Engineer: The target is a bacterial lytic transglycosylase, or possibly one domain of it, from a family of enzymes that cut cell-wall peptidoglycan. The site is a largely helical surface with adjoining loops.

The target's sequence: MTGVALVLLTTVQPALADCFDDAGTYQSVNPNVLRAIAWYESKGDPTAVHRNSNGSIDVGELQINSIHFPELEAYGVSPSSLRDQCVNIYVAAWHLKQKMIKYGNTWDAIGSYHSETPRQRDQYARAIQGILASWGLVSPR

The starting minibinder, of 65 residues: MTEREEAEARARYSAEVLERLMRRYGASMSEEARRALISFFALTPRDVYGADDPRFAELRRRYLR

A model of the two together, with the target as the first chain:
Amino acid sequence: MTGVALVLLTTVQPALADCFDDAGTYQSVNPNVLRAIAWYESKGDPTAVHRNSNGSIDVGELQINSIHFPELEAYGVSPSSLRDQCVNIYVAAWHLKQKMIKYGNTWDAIGSYHSETPRQRDQYARAIQGILASWGLVSPR
Amino acid sequence: MTEREEAEARARYSAEVLERLMRRYGASMSEEARRALISFFALTPRDVYGADDPRFAELRRRYLR
Repeated sequence: MTGVALVLLTTVQPALADCFDDAGTYQSVNPNVLRAIAWYESKGDPTAVHRNSNGSIDVGELQINSIHFPELEAYGVSPSSLRDQCVNIYVAAWHLKQKMIKYGNTWDAIGSYHSETPRQRDQYARAIQGILASWGLVSPR
Repeated sequence: MTEREEAEARARYSAEVLERLMRRYGASMSEEARRALISFFALTPRDVYGADDPRFAELRRRYLR
């Protein structure tokens, strides 16, 4: 049996090409956390754009904030490319990985994806945990 | 493993993953999105093999037009 056959039997998504699993594997982050972030941020809408009260914008399915655009431009990622689902997912997975390097594989790392401020960090982590629990992927709290 | 050997292994792995992505998803992406992913993969793990690495140069040639 090949690994391709095993993958196709367990999680094949028709025509949607699941970049969450691929990005999660590449960055060694949980792909279901990435899915929960996308659901929380945009309900899975790759075209979402939201303007924040501080003047920054959030772009794409996982709502990449414009504060990161100079760094992303340095890596060859244009802001407009962030409306592509796979580009957005890979950038978000990389950001989450940076938080996991800093804080470990913890809820603090997940919350820090949104904010380093403890109150906002903890609120975000609880929201993501709640979504995963509603999907049956973690225990309810 | 030496630091140079580790960097080579990372570049090889990143290029392999990117090639699979381009085969699976590249036709449904804009050229701008393909360019962004190719650049992101070349530059974020380590800067040593970025723009000049022949594996990423070949992927740019193949998937960007």

How do they meet?

Analyst: The binder's first helix lies against the target's Asp22, Tyr26 and Tyr90, while its second covers the target's Tyr75, Val77, Val87 and Trp94. All the structures and outcomes we discuss are computed predictions, plausible but unconfirmed by measurement.

Engineer: With the starting design as the reference, what about Asp47 to His, in the binder's second helix? The aspartate has no lasting contact with the target.

Analyst: This mutant comes out ahead in the prediction and becomes the reference. The histidine has no stable partner either, and binder Ala36 loses touch with target Val87, so the contacts don't explain the gain.

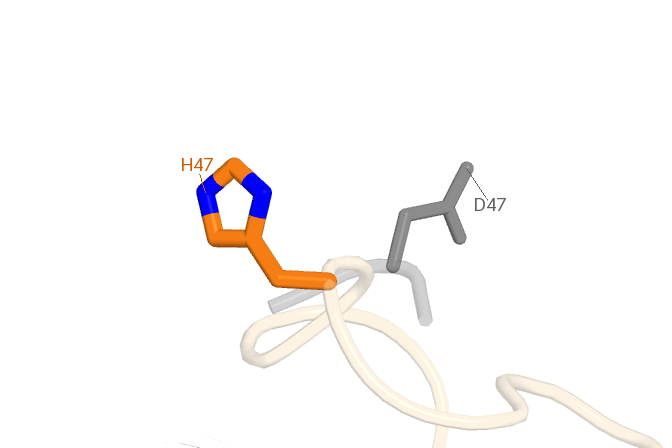
Asp47 to His, with the old binder overlaid on the new pose, the old side chain gray and the new orange; target residues, blue in close-ups, are too distant to appear here. The close-ups each come from a single predicted structure, whose polar contacts are dashed; the text goes by what most predictions agree on, which may be fewer bonds.

Engineer: And Leu43 to Arg, in the same helix? The leucine rests against target Tyr75.

Analyst: It comes out about level, so the leucine stays. Arginine also rests on Tyr75, whose backbone now hydrogen-bonds to binder Ser39 in place of Phe40. Arginine's long hydrocarbon stem probably stands in for leucine.

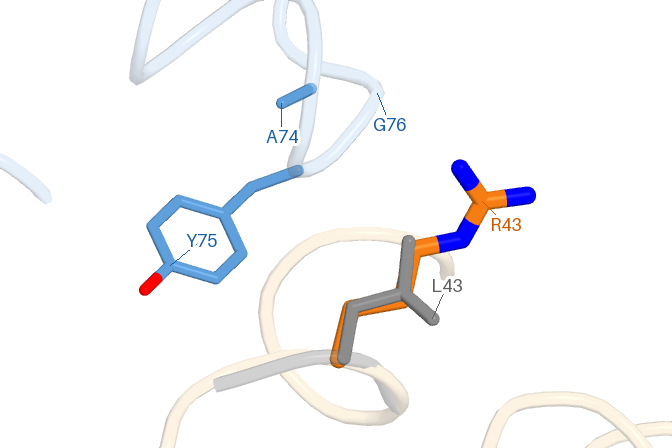
Leu43 to Arg, beside target Ala74, Tyr75 and Gly76.

Engineer: What about Pro45 to Ala together with Val48 to Arg? Both sit in the second helix without consistently reaching the target.

Analyst: The pair comes out ahead, and both mutations join the reference. Arg48 grazes target Gln27, Lys97 and Ile101. Binder His47 now meets target Tyr75 and binder Ala36 regains Val87, though binder Met29 leaves target Asp84. Removing a proline may steady the helix, but neither mutation can be credited alone.

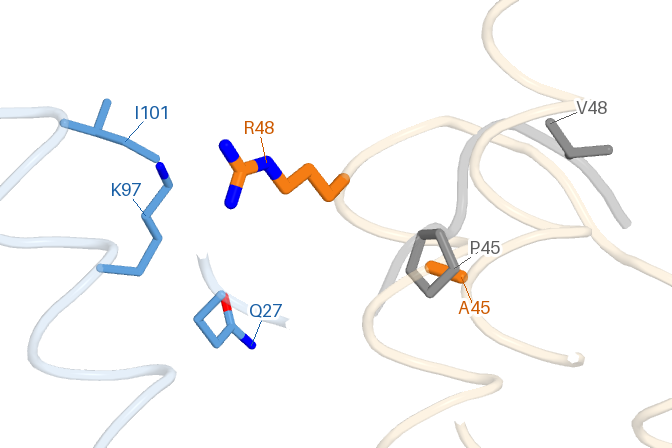
Val48 to Arg and Pro45 to Ala, with the old binder overlaid on the new pose, near target Gln27, Lys97 and Ile101.

Engineer: Also in that helix, take Ala33 to Ile with Phe41 to Leu. The alanine touches target Asp84, and the phenylalanine lies against target Tyr26 and Tyr90.

Analyst: The prediction puts this mutant far behind. Ile33 reaches target Ser81, Asp84 and Val87, and Leu41 keeps both tyrosines. Target Tyr26 trades its hydrogen bond with binder Ser14 for bonds to Thr44 and the Leu41 backbone. Crowding at position 33 or the missing aromatic ring at 41 could be responsible.

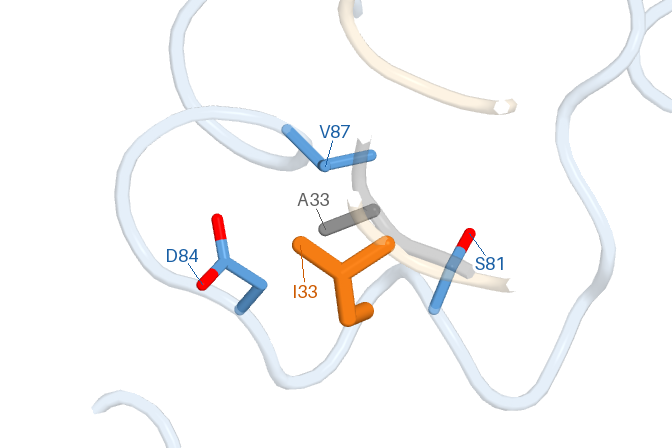
Ala33 to Ile, with target Ser81, Asp84 and Val87.

Engineer: How does Asp52 to Pro fare? It sits in a binder loop with no regular target partner.

Analyst: It comes out behind. Proline finds no partner either, and binder His47 loses its contact with target Tyr75. A more constrained loop may disturb the end of the neighbouring helix.

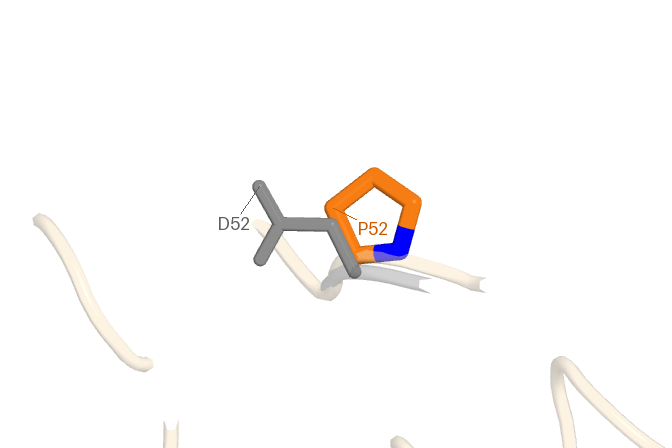
Asp52 to Pro, with no target residue near enough to draw.

Engineer: And Leu37 to Asp? This second-helix leucine sits against target Val87 and Tyr90.

Analyst: That one falls far behind, and the binder can no longer be placed reliably on the target. The likely cause is the cost of stripping water from a charged carboxylate to set it against a hydrophobic patch.

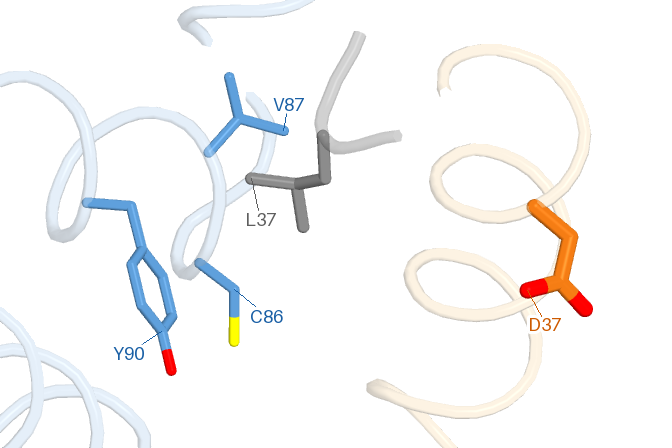
Leu37 to Asp, overlaid on the earlier pose, with target Cys86, Val87 and Tyr90.

Engineer: One turn along is Phe40 to Arg. The ring nestles among target Tyr75, Val77, Val91 and Trp94, and the residue's backbone hydrogen-bonds to that of Tyr75.

Analyst: It comes out far behind in the prediction, with no dependable bound arrangement. This aromatic and aliphatic pocket presumably suits a nonpolar ring and offers little to compensate for burying a charge.

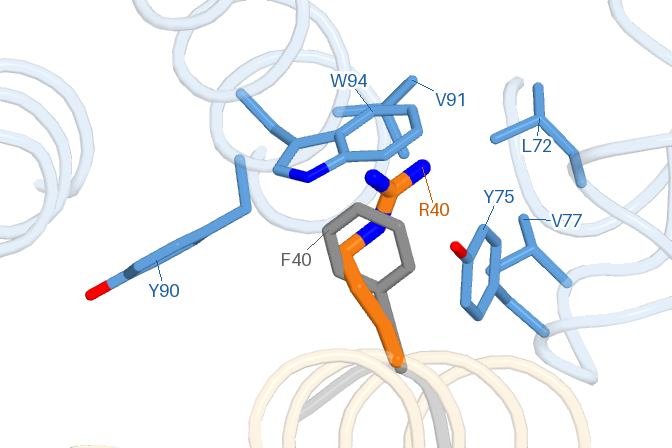
Phe40 to Arg, overlaid on the earlier pose, among target Tyr75, Val77, Val91 and Trp94.

Engineer: What of Ala33 to Lys with Ser39 to Ala? In the reference, these second-helix residues touch target Asp84 and Gly76, respectively.

Analyst: Together they land far behind, and where the binder sits becomes uncertain. Lysine could in principle pair with Asp84, but it may lack room. Both mutants that enlarge position 33 fare poorly, though each carries another mutation that could be to blame.

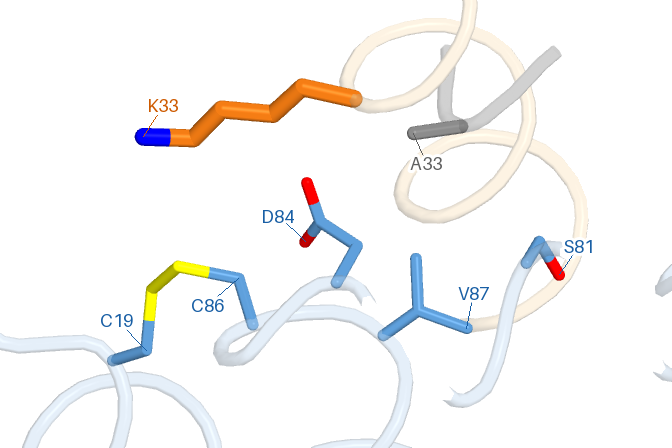
Ala33 to Lys, near target Ser81, Asp84, Cys86 and Val87.

Engineer: In the first helix, consider Tyr25 to Arg. The tyrosine lies against target Asp18, Cys19 and Cys86, and hydrogen-bonds to Asp22 and the Ala17 backbone.

Analyst: This mutant comes out ahead and is the new reference. Arginine keeps the Ala17 bond and both cysteine contacts, but not those with the aspartates. Its positive charge may suit this acidic neighbourhood, although it forms no salt bridge in the model.

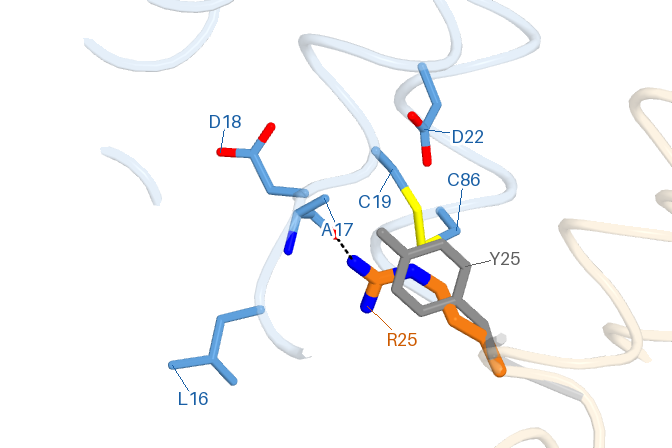
Tyr25 to Arg, with target Ala17, Asp18, Cys19, Asp22 and Cys86.

Engineer: And Ala36 to Phe, in the second helix? The alanine faces target Val77 and Val87.

Analyst: It ends up far behind. The ring keeps both valines and adds target Ser81, Leu82 and Val91. However, binder Glu32 no longer nestles against target Ser80, binder Ser39 leaves Gly76, and binder Phe40 loses its backbone bond to Tyr75. The extra bulk probably wedges the helix away from its seat.

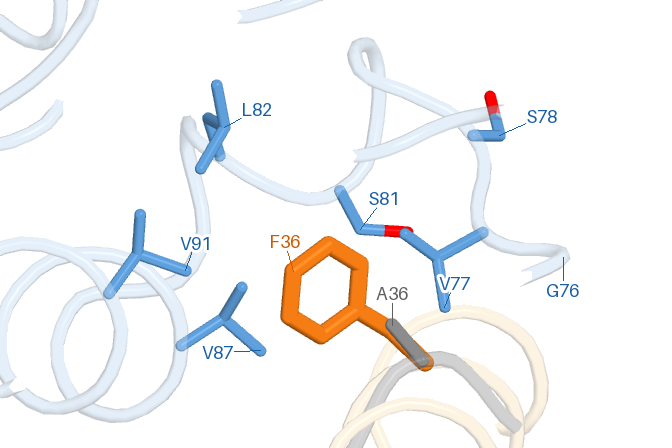
Ala36 to Phe, among target Val77, Ser81, Leu82, Val87 and Val91.

Engineer: What happens with Arg48 to Lys? In the current reference, the arginine hydrogen-bonds to target Gln98.

Analyst: The two come out roughly even, and arginine stays. Lysine holds no lasting contact, which suggests that the Gln98 bond contributes little.

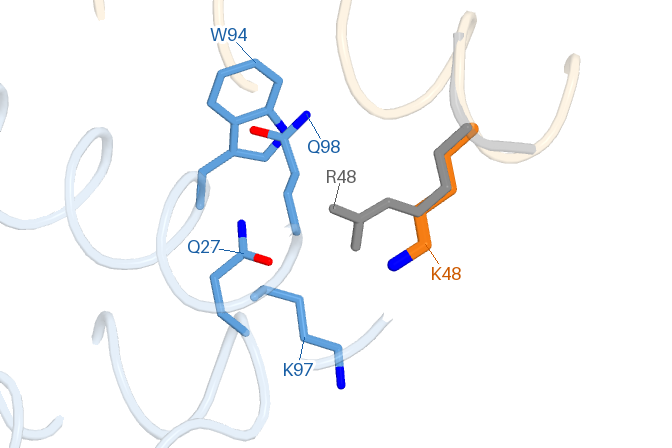
Arg48 to Lys, near target Gln27, Trp94, Lys97 and Gln98.

Engineer: Back at the leucine that leans on target Tyr75, what about Leu43 to Asn?

Analyst: The prediction is essentially a tie, leaving the reference unchanged. Asparagine still touches Tyr75 and adds a hydrogen bond to its backbone. Since leucine, arginine and asparagine all serve, this position is probably partly exposed to water.

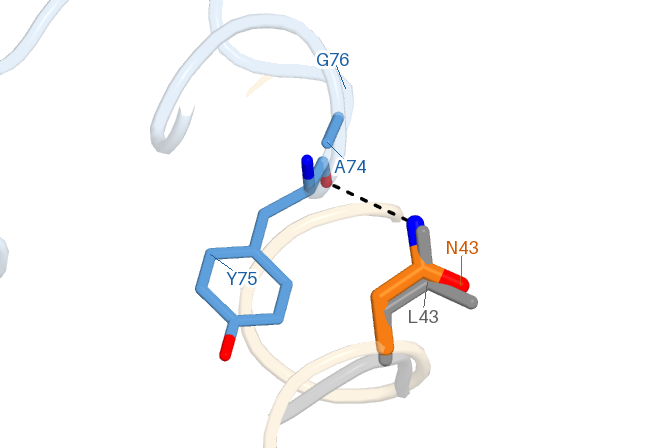
Leu43 to Asn, beside target Ala74, Tyr75 and Gly76.

Engineer: Take Leu21 to Tyr with Arg24 to Asn, both in the first helix. The leucine contacts target Tyr90, and the arginine forms a salt bridge with target Asp22.

Analyst: This pair comes out far behind. Tyr21 meets target Cys19 and Cys86 instead of Tyr90, and Asn24 has no stable partner. Binder Arg25 loses target Ala17 and Cys19, and binder Met29 loses Cys86. The tyrosine may displace its neighbours, and the missing salt bridge may also cost something, but the effects can't be separated.

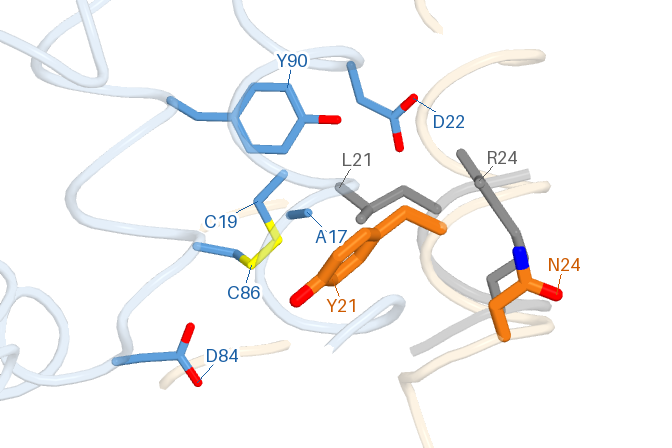
Leu21 to Tyr and Arg24 to Asn, with target Cys19, Asp22, Cys86 and Tyr90.

Engineer: How about Met29 to Arg, in the loop between those helices? The methionine touches target Cys86.

Analyst: It finishes far behind the reference. Arginine keeps Cys86 and gains a salt bridge with target Asp84, while target Tyr90 exchanges binder Leu37 for Phe40. Perhaps a charge here unsettles the nearby hydrophobic packing by more than the salt bridge repays.

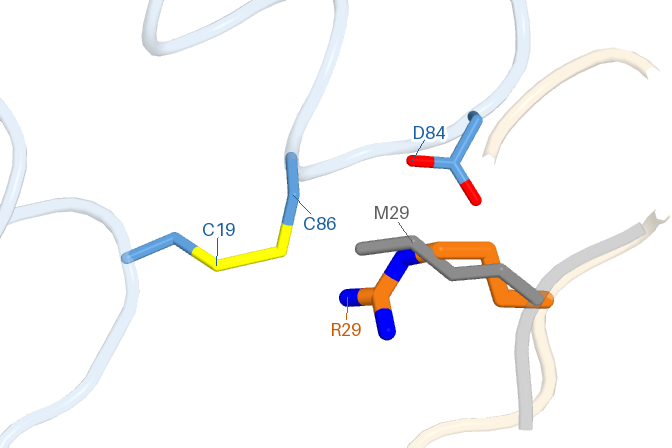
Met29 to Arg, with target Cys19, Asp84 and Cys86.

Engineer: And Arg48 to Ile, replacing the side chain that bonds to target Gln98?

Analyst: It comes out about level and isn't carried forward. Isoleucine leans on target Trp94 instead. As with lysine, nothing specific to arginine seems necessary here.

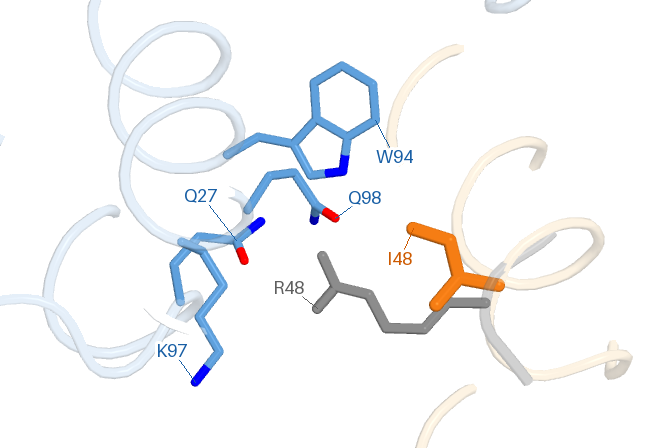
Arg48 to Ile, near target Gln27, Trp94, Lys97 and Gln98.

Engineer: What about Glu32 to Lys, early in the second helix? The glutamate hydrogen-bonds to target Ser78 and Ser80 and lies against Ser80 and Ser81.

Analyst: Neither comes out clearly ahead, so glutamate stays. Lysine keeps those contacts except the Ser78 bond. Serine hydroxyls can both donate and accept hydrogen bonds, which may explain why either charge fits.

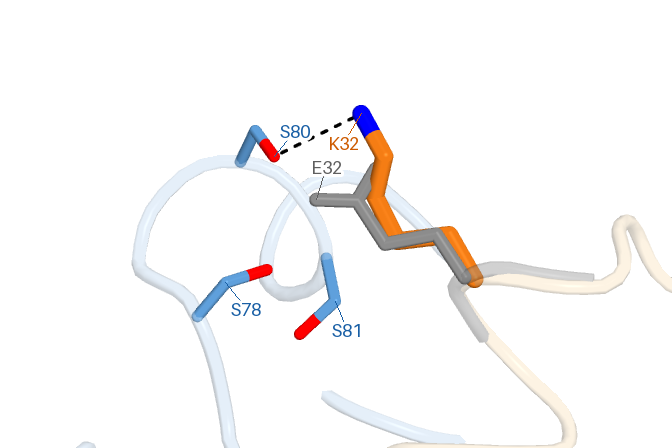
Glu32 to Lys, with target Ser78, Ser80 and Ser81.

Engineer: Which design is best overall?

Analyst: The one carrying Tyr25 to Arg, Pro45 to Ala, Asp47 to His and Val48 to Arg. It comes out far ahead of the start, with a confidently predicted interface.

Its sequence: MTEREEAEARARYSAEVLERLMRRRGASMSEEARRALISFFALTARHRYGADDPRFAELRRRYLR

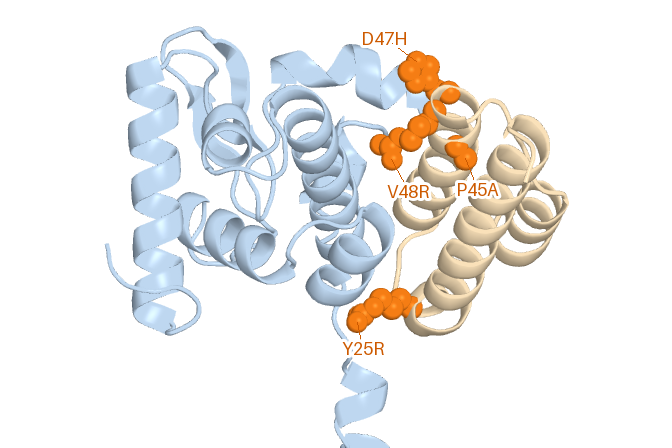
The whole final complex, with the target pale blue, the binder pale orange and the side chains that differ from the start as orange spheres.

Engineer: So what does this target want from a binder?

Analyst: The predictions favor a hydrophobic centre, with binder Leu37 against target Val87 and Tyr90, binder Phe40 in the pocket by Tyr75 and Trp94, and a small residue at 36. They also prefer methionine to arginine at 29. Keeping binder Leu21, Arg24, Ala33 and Phe41 looks prudent, though that rests on paired mutations.

Around that centre, they favor arginine at 25 near the target's acidic residues, histidine at 47, and Ala45 together with Arg48. Binder positions 32, 43 and 48 accept quite different side chains. They disfavor charge at 37 or 40, bulk at 36 and proline at 52, and an added contact seems a poor trade when it disturbs the central packing.